Q: The target is biotin carboxylase from Micrococcales, in a sequence that may be only one domain of it. Which part of its surface does the binder cover?

Target sequence: MSISQDDVHFTGHAIECRINAEDPSHNFFPSPGTIRSLDWPSGEGIRVDTGVEAGSVVSPYYDSLLAKLAVHAADRDAAIAATLAALEATHIEGVKTTVPVHLALLARPEFAEVSHHSKFIETAADLMGAK

Starting binder: GREVDRFLRLVREARGVDAYKELFKAIARSVDEGEISPDEVVRIMKAMYEVAKDASASRRYNAFLAINVMATVFEFAGKDDYARELRRLADELQ

Structure prediction before any mutation:
């Protein structure tokens, strides 16, 4: 990828998941508290942008975003599989998160069966059908 | 104060999940920043309970969640007496 080119070309496919401190089983209400333990995934194509670590205190009223997980792979099917594996390797104790929602959504056959790939980068909001 | 009166008005207007989440966040922020006291939070949560107790199941559930998570905020802050009072209030909505 060229740094300075107006016609930047993306190769492969990327999926971005916003991992929030919210409780999916209770209307996605904020899940405040202290993060007791935290393991982010790592590996080829995996990027985690985060400002929290074990011991971090999660605020009930500011941005609930814990991390953006971005997974890049050669094609969409590979990106979905790699993102599922990365989410399964993500371990967060002490607060409820949206990790299980991303897992459930990406595992649905209808997302694997989409034959139109109009994007090279997908966000979790696009995959959940909400913005 | 004027913040308490504002929150009391917003409690009467809140209907959907998003309204309850935003109201919860605003109240939690205000008590954390010292704009309202823990006693004033309890007053606001009691008003939320009163509006919700005879309302739709959805409105009761959202009020329950807001009050119950506020109790968690107080537990985190070491304000256990306030937290227990809010837990009792939330339990009345179940």

A: It covers a patch made mostly of loops. The target's Ser25, His26, Asn27, Phe28 and Phe29 run into Pro30 and Pro32, with Gly33, Val57 and Val58 on strands beside them and Pro60 and Tyr61 on a further loop. The patch is largely greasy and aromatic, with some polar groups and exposed backbone. The binder, a 94-residue minibinder, meets it with helices 2 and 4. Structures and outcomes here are all computed: better and worse reflect predicted interface scores, not measured affinities, so whether any design really binds is unknown.

Q: The first round makes three edits to the starting design: aspartate in place of Glu33 on helix 2, and tyrosine in place of Leu65 and alanine in place of Val69 on helix 4. What happens?

A: Predicted binding is far weaker, so the starting design remains the current lead. In it, Glu33 hydrogen-bonds to the target's Tyr62, Leu65 packs against His26, Asn27 and Phe29, and Val69 touches Phe29 and Pro32. With the edits, the model finds no placement it trusts, so there are no new contacts to read. Alanine's smaller side chain probably fills less space beside Phe29 and Pro32, but the round can't separate the three edits.

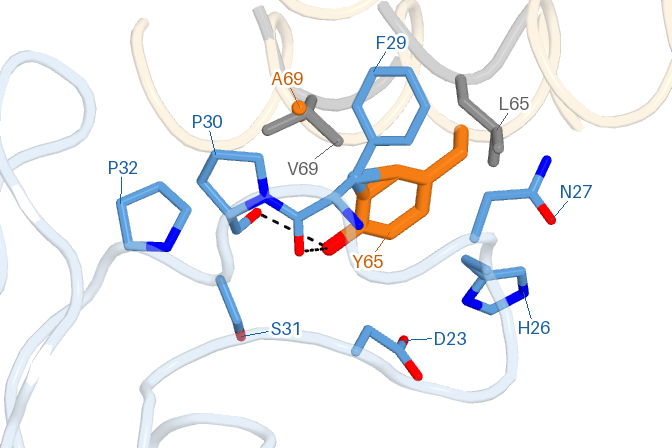
Tyrosine at 65 and alanine at 69 in orange, the old side chains in gray, and the target's His26, Asn27, Phe29 and Pro32 in blue. The close-ups each come from a single predicted structure, whose polar contacts are dashed; the text counts only contacts that most of the models share.

Q: Next, aspartate in place of Arg29 on helix 2, with isoleucine in place of Val73 on helix 4?

A: The pair is predicted to bind much worse, and the lead doesn't change. Arg29 lies along the target's Tyr61, and Val73 sits against Pro60. The edited binder gets no reliable pose. Aspartate is shorter than arginine and reverses its charge, which may cost the contact with Tyr61; how much the isoleucine matters is unresolved.

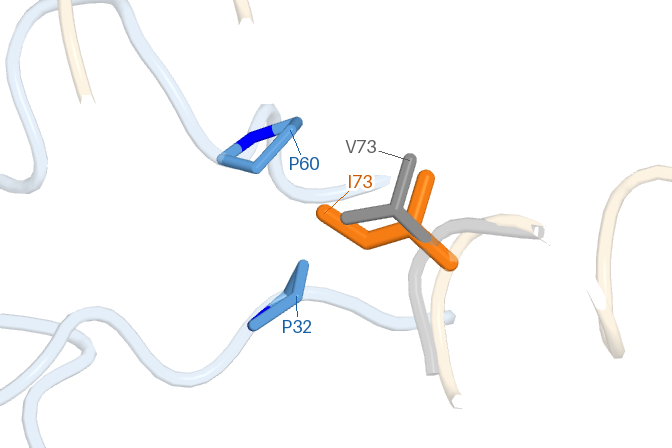
Isoleucine in place of Val73, laid onto the earlier design's pose, near the target's Pro32 and Pro60.

Q: Now a single edit near the end of the helix 4 contact surface: serine in place of Phe76.

A: This one is superior by the score, and by a large margin, so it becomes the current lead. Phe76 packs on the target's Val57, while Ser76 makes only slight contact with Gly33. Elsewhere, Lys21 shifts its hydrogen bond from the backbone of Phe28 to that of Asn27, and Arg29 gains one to the backbone of Tyr61, though Asp32 loses its own to Tyr61. Perhaps a bulky aromatic is simply not needed here, but the contacts alone don't account for so large a gain.

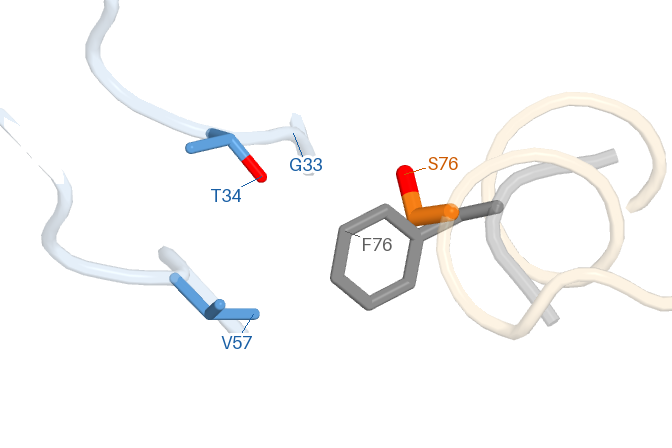
Serine in place of Phe76, with the target's Gly33, Thr34 and Val57.

Q: With Ser76 in place, what does glutamate in place of Leu65 do, in the middle of helix 4?

A: It is predicted to impair binding severely, and the Ser76 design stays in the lead. Leu65 packs on the target's His26, Asn27 and Phe29. Glu65 keeps His26, even adding a hydrogen bond to it, and still touches Phe29, but loses Asn27. The likely cost is a charged group placed against aromatic Phe29, which the new hydrogen bond doesn't repay.

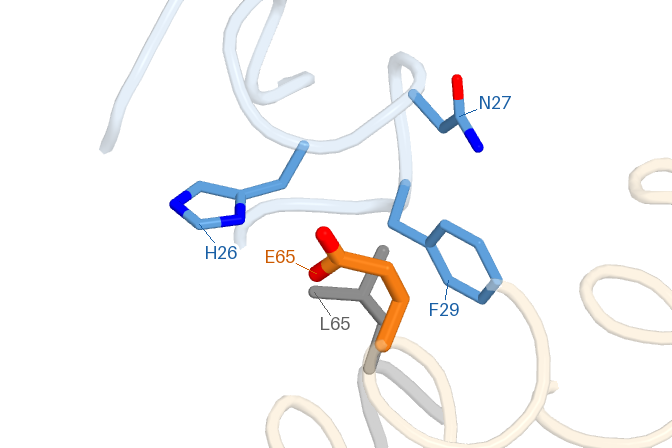
Glutamate in place of Leu65, with the target's His26, Asn27 and Phe29.

Q: The next round returns to that position with valine in place of Leu65, plus phenylalanine in place of Tyr61 one turn earlier on the helix.

A: Predicted binding is stronger, and the double edit becomes the current lead. The binder's Tyr61 has only light contact with the target's Ser25, His26 and Asn27, whereas Phe61 packs firmly on His26 and Asn27. Val65 gives up Asn27 but keeps His26 and Phe29. Both new side chains are nonpolar, which plausibly suits this stretch, though the two edits aren't tested apart.

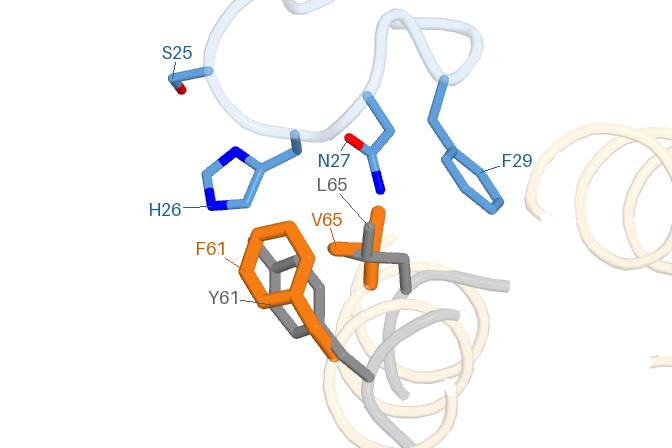
Valine at 65 and phenylalanine at 61, with the target's Ser25, His26, Asn27 and Phe29.

Q: What about proline in place of Lys21 on helix 2, together with alanine in place of Val73 on helix 4?

A: By the score it is far inferior, and the lead stands. Lys21 hydrogen-bonds to the backbone of the target's Asn27 and Phe28 and packs on Phe28 and Phe29; Val73 rests on Pro60. After the edits the model can't settle on a binding pose. Proline tends to disrupt a helix, a probable problem here, although the alanine may contribute.

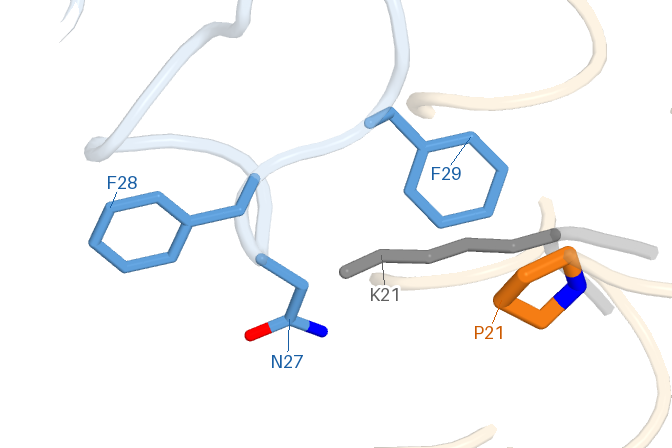
Proline in place of Lys21, laid onto the earlier design's pose, near the target's Asn27, Phe28 and Phe29.

Q: And tryptophan in place of Lys21, with valine in place of Ala66 on helix 4?

A: The binder is predicted to bind far worse, so nothing is kept. Lys21 has the same contacts as before, and Ala66 sits against the target's Phe29. No dependable pose emerges. Both edits add bulk, and tryptophan also removes lysine's charge; either could be at fault.

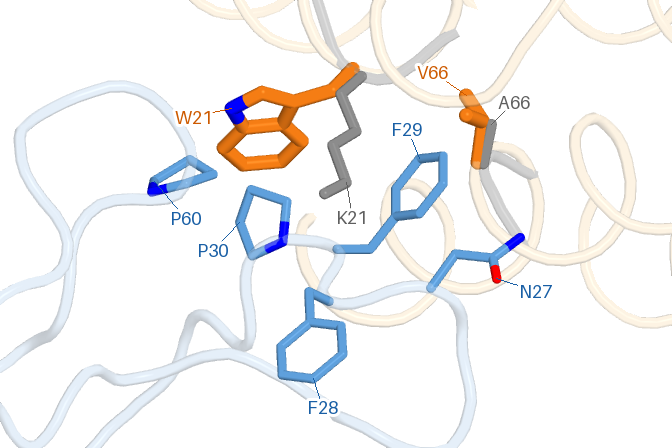
Tryptophan at 21 and valine at 66, laid onto the earlier design's pose, near the target's Asn27, Phe28 and Phe29.

Q: Three edits come next: threonine in place of Gly16 in a loop, threonine in place of Val17 at the start of helix 2, and methionine in place of Ser76.

A: They are predicted to improve binding, and all three enter the current lead. Residue 16 has no steady contact with the target before or after. Thr17 keeps Val17's packing on Asn27. The visible change is at 76, where serine barely meets Gly33 but methionine packs on Pro32 and Gly33. That extra nonpolar contact may help, yet the round doesn't isolate it.

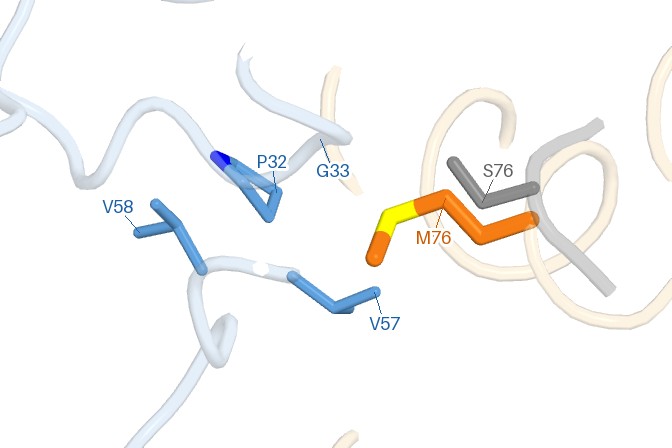
Methionine in place of Ser76, with the target's Pro32, Gly33, Val57 and Val58.

Q: Does valine in place of Arg29, alongside aspartate in place of Val73, do anything for this lead?

A: It makes predicted binding much weaker, and the lead is unchanged. Val29 moves from the target's Tyr61 to Tyr62. Asp73 gives up Pro60 for packing and a hydrogen bond on Tyr61, and Lys25 loses its own packing on Tyr61. Putting a charge where a nonpolar side chain met proline is a plausible cost, but the loss of arginine is tangled up with it.

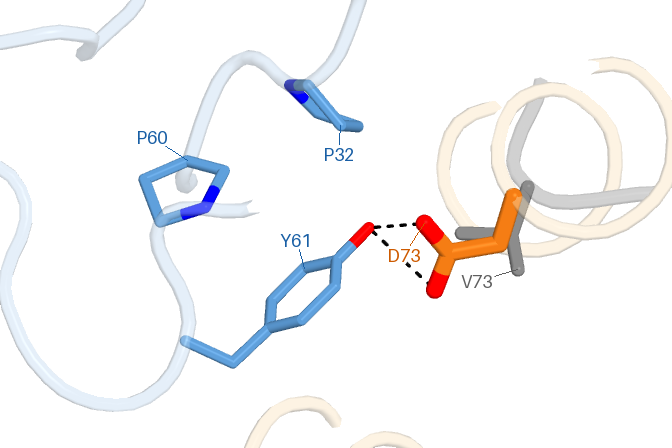
Aspartate in place of Val73, with the target's Pro32, Pro60 and Tyr61.

Q: Now three edits on helix 2: valine in place of Tyr20, lysine in place of Arg29 and tyrosine in place of Asp32.

A: Together they are inferior by the score, so the lead holds. Val20 actually packs on the target's Phe29, which Tyr20 hardly reaches. Lys29, however, has only faint contact with Tyr61 and Tyr62, and Tyr32 keeps the packing on Tyr61 without Asp32's hydrogen bond. Losing that polar link may outweigh the gain at 20, though no single edit can be blamed.

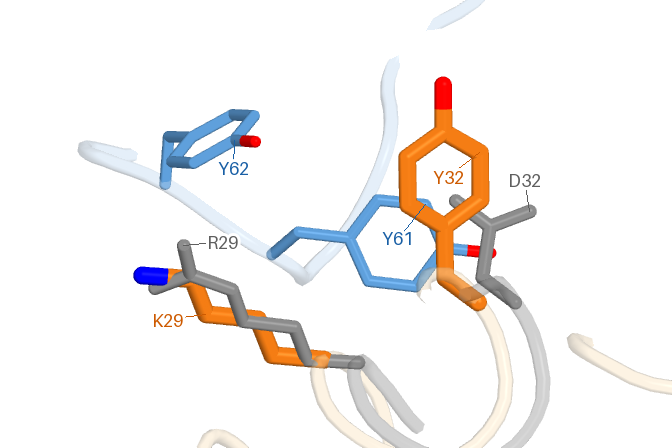
Tyrosine at 32 and lysine at 29, with the target's Tyr61 and Tyr62.

Q: What if glycine takes the place of Thr17?

A: The binder is predicted to bind worse, and Thr17 stays. Threonine packs on the target's Asn27; glycine, with no side chain to offer, only grazes Asn27 and Phe29. Phe61 loses its packing on Asn27 as well. As the only edit, this points to a useful side chain at 17.

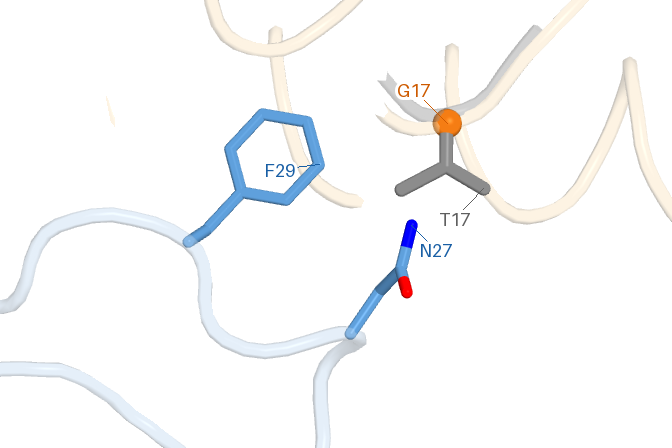
Glycine in place of Thr17, with the target's Asn27 and Phe29.

Q: And phenylalanine in place of Met76, putting the starting residue back in the newer background?

A: Predicted binding is weaker, and methionine is retained. Phe76 packs on the target's Pro32 and Gly33 just as Met76 does, and Phe24 even gains Phe29. The listed contacts therefore don't explain the drop. Still, phenylalanine at 76 has now scored below serine in one background and below methionine in another.

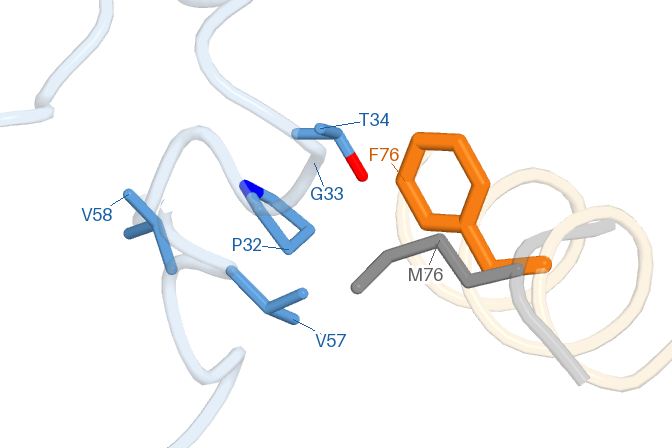
Phenylalanine in place of Met76, with the target's Pro32, Gly33, Val57 and Val58.

Q: The next round puts glutamate in place of Lys25 on helix 2 and arginine in place of Thr72 on helix 4.

A: This is predicted to impair binding badly, leaving the lead as it was. Lys25 packs on the target's Pro30 and Tyr61, while Thr72 only brushes Pro32. The model offers no trustworthy pose for the pair. Reversing the charge at 25 is one possible cause, and the larger, charged arginine another.

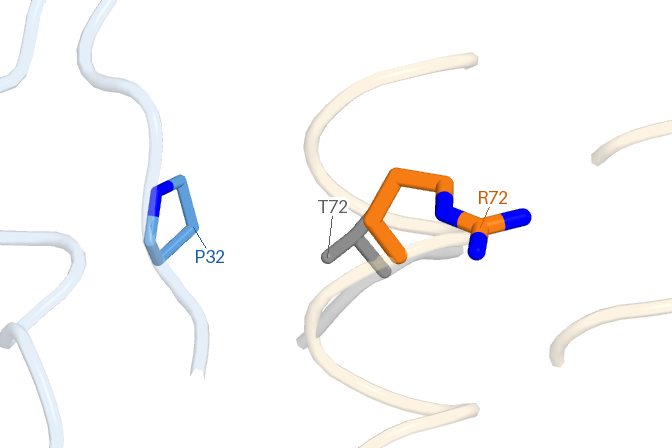
Arginine in place of Thr72, laid onto the earlier design's pose, near the target's Pro32.

Q: Lys21 comes up again, this time alone, with glutamate in its place.

A: Predicted binding is far weaker, and Lys21 remains. In the lead it hydrogen-bonds to the backbone of the target's Asn27 and packs on Phe28 and Phe29. With glutamate, the binder no longer has a pose the model is sure of. The reversed charge is the likely trouble, and here no second edit clouds the result.

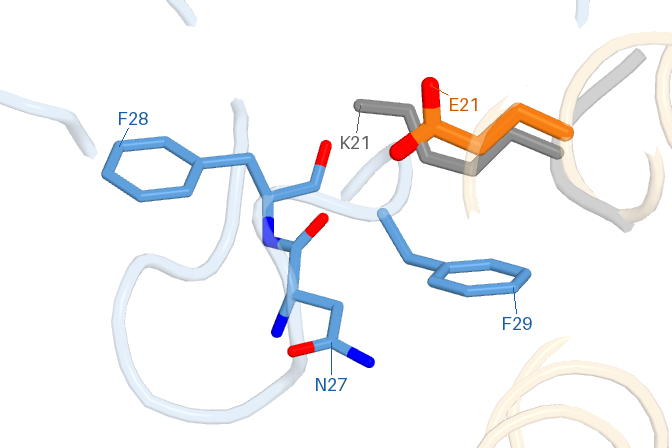
Glutamate in place of Lys21, laid onto the earlier design's pose, near the target's Asn27, Phe28 and Phe29.

Q: Would leucine in place of Lys21 fare differently, paired with methionine in place of Asp32?

A: It is also far inferior by the score, so the lead is kept. Leu21 still packs on the target's Phe29 but loses Phe28 and the hydrogen bond to Asn27's backbone. Met32 packs on Tyr61 and Tyr62 without Asp32's hydrogen bond to Tyr61. Both replacements are nonpolar and can't replace those hydrogen bonds, which probably matters, in shares the round can't divide.

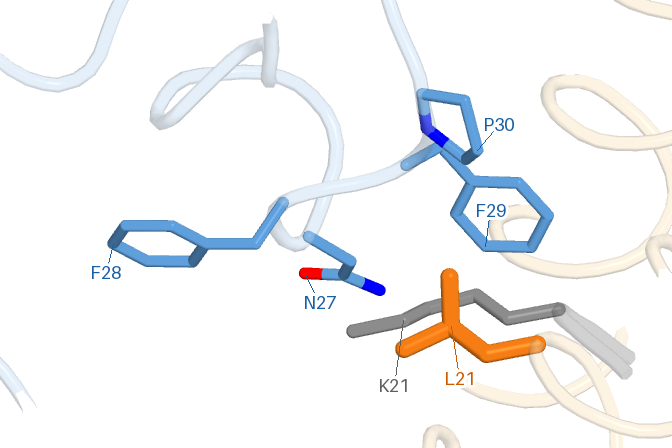
Leucine in place of Lys21, with the target's Asn27, Phe28, Phe29 and Pro30.

Q: On helix 4, how about arginine in place of Asn62, with valine in place of Thr72?

A: The pair is predicted to bind much worse, and neither edit is adopted. Asn62 hydrogen-bonds to the target's Asn27, and Thr72 has slight contact with Pro32. The edited complex has no pose worth reading. Arginine is much larger than asparagine and brings a charge, so it may not fit the same spot, but valine's part is unknown.

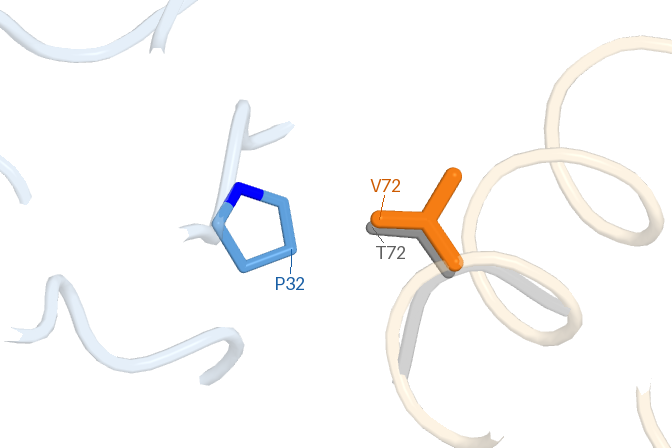
Valine in place of Thr72, laid onto the earlier design's pose, near the target's Pro32.

Q: And aspartate in place of Ala66, as a lone edit?

A: It weakens predicted binding greatly, and Ala66 stays. This small residue packs on the target's Phe29 from helix 4, and with aspartate the model loses confidence in the pose. A charge facing an aromatic ring is the probable reason.

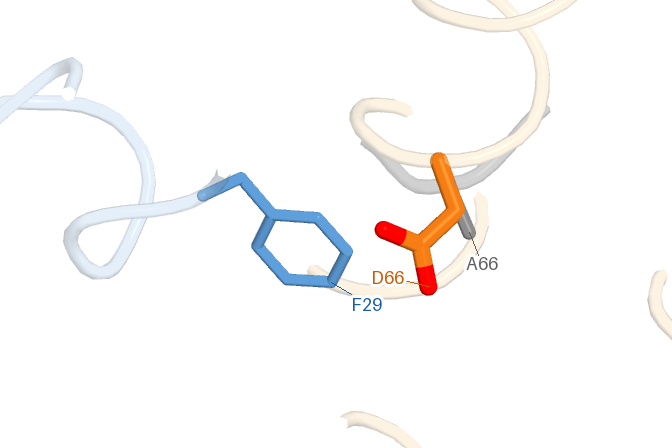
Aspartate in place of Ala66, laid onto the earlier design's pose, near the target's Phe29.

Q: Which design is the overall best, then?

A: It is the lead with Thr16, Thr17, Phe61, Val65 and Met76, predicted to bind far better than the starting design, with a confidently modelled interface.

Final binder: GREVDRFLRLVREARTTDAYKELFKAIARSVDEGEISPDEVVRIMKAMYEVAKDASASRRFNAFVAINVMATVFEMAGKDDYARELRRLADELQ

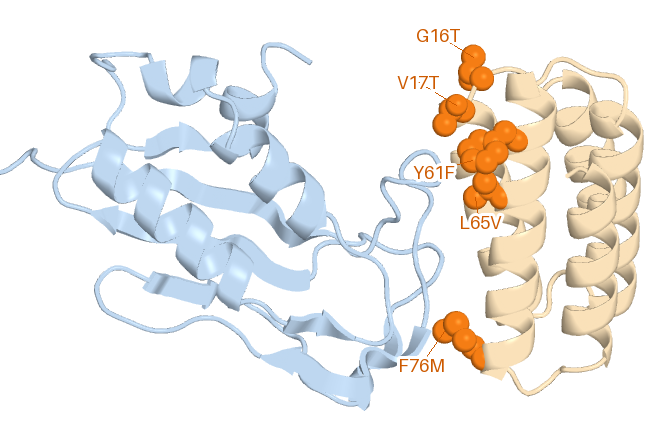
The whole final complex, target in pale blue and binder in pale orange, with side chains that differ from the start as orange spheres.

Q: What does this target want from a binder?

A: The predictions favor a nonpolar face on helix 4, bordered by a few well-placed polar groups. Against the target's His26, Asn27 and Phe29, they favor phenylalanine at 61, valine at 65 and a small alanine at 66. Acids at 65 and 66 each fail alone. At 76, serine and methionine both outscore phenylalanine in direct swaps; methionine is in the best design, but its edge over serine was never isolated.

On helix 2, Lys21 is the clearest anchor, bonding to the loop's backbone while packing on Phe28 and Phe29. Glutamate fails there alone, and proline, tryptophan and leucine fail in company. Position 17 needs a side chain that reaches Asn27, as threonine does and glycine doesn't.

The rest is more tentative, because those edits came in groups. The predictions favor keeping Lys25, Arg29 and Asp32 around Pro30 and Tyr61, Asn62 for its hydrogen bond to Asn27, and Val73 against Pro60. Above all, they advise against putting acids where the binder meets Phe29, and against giving up Lys21.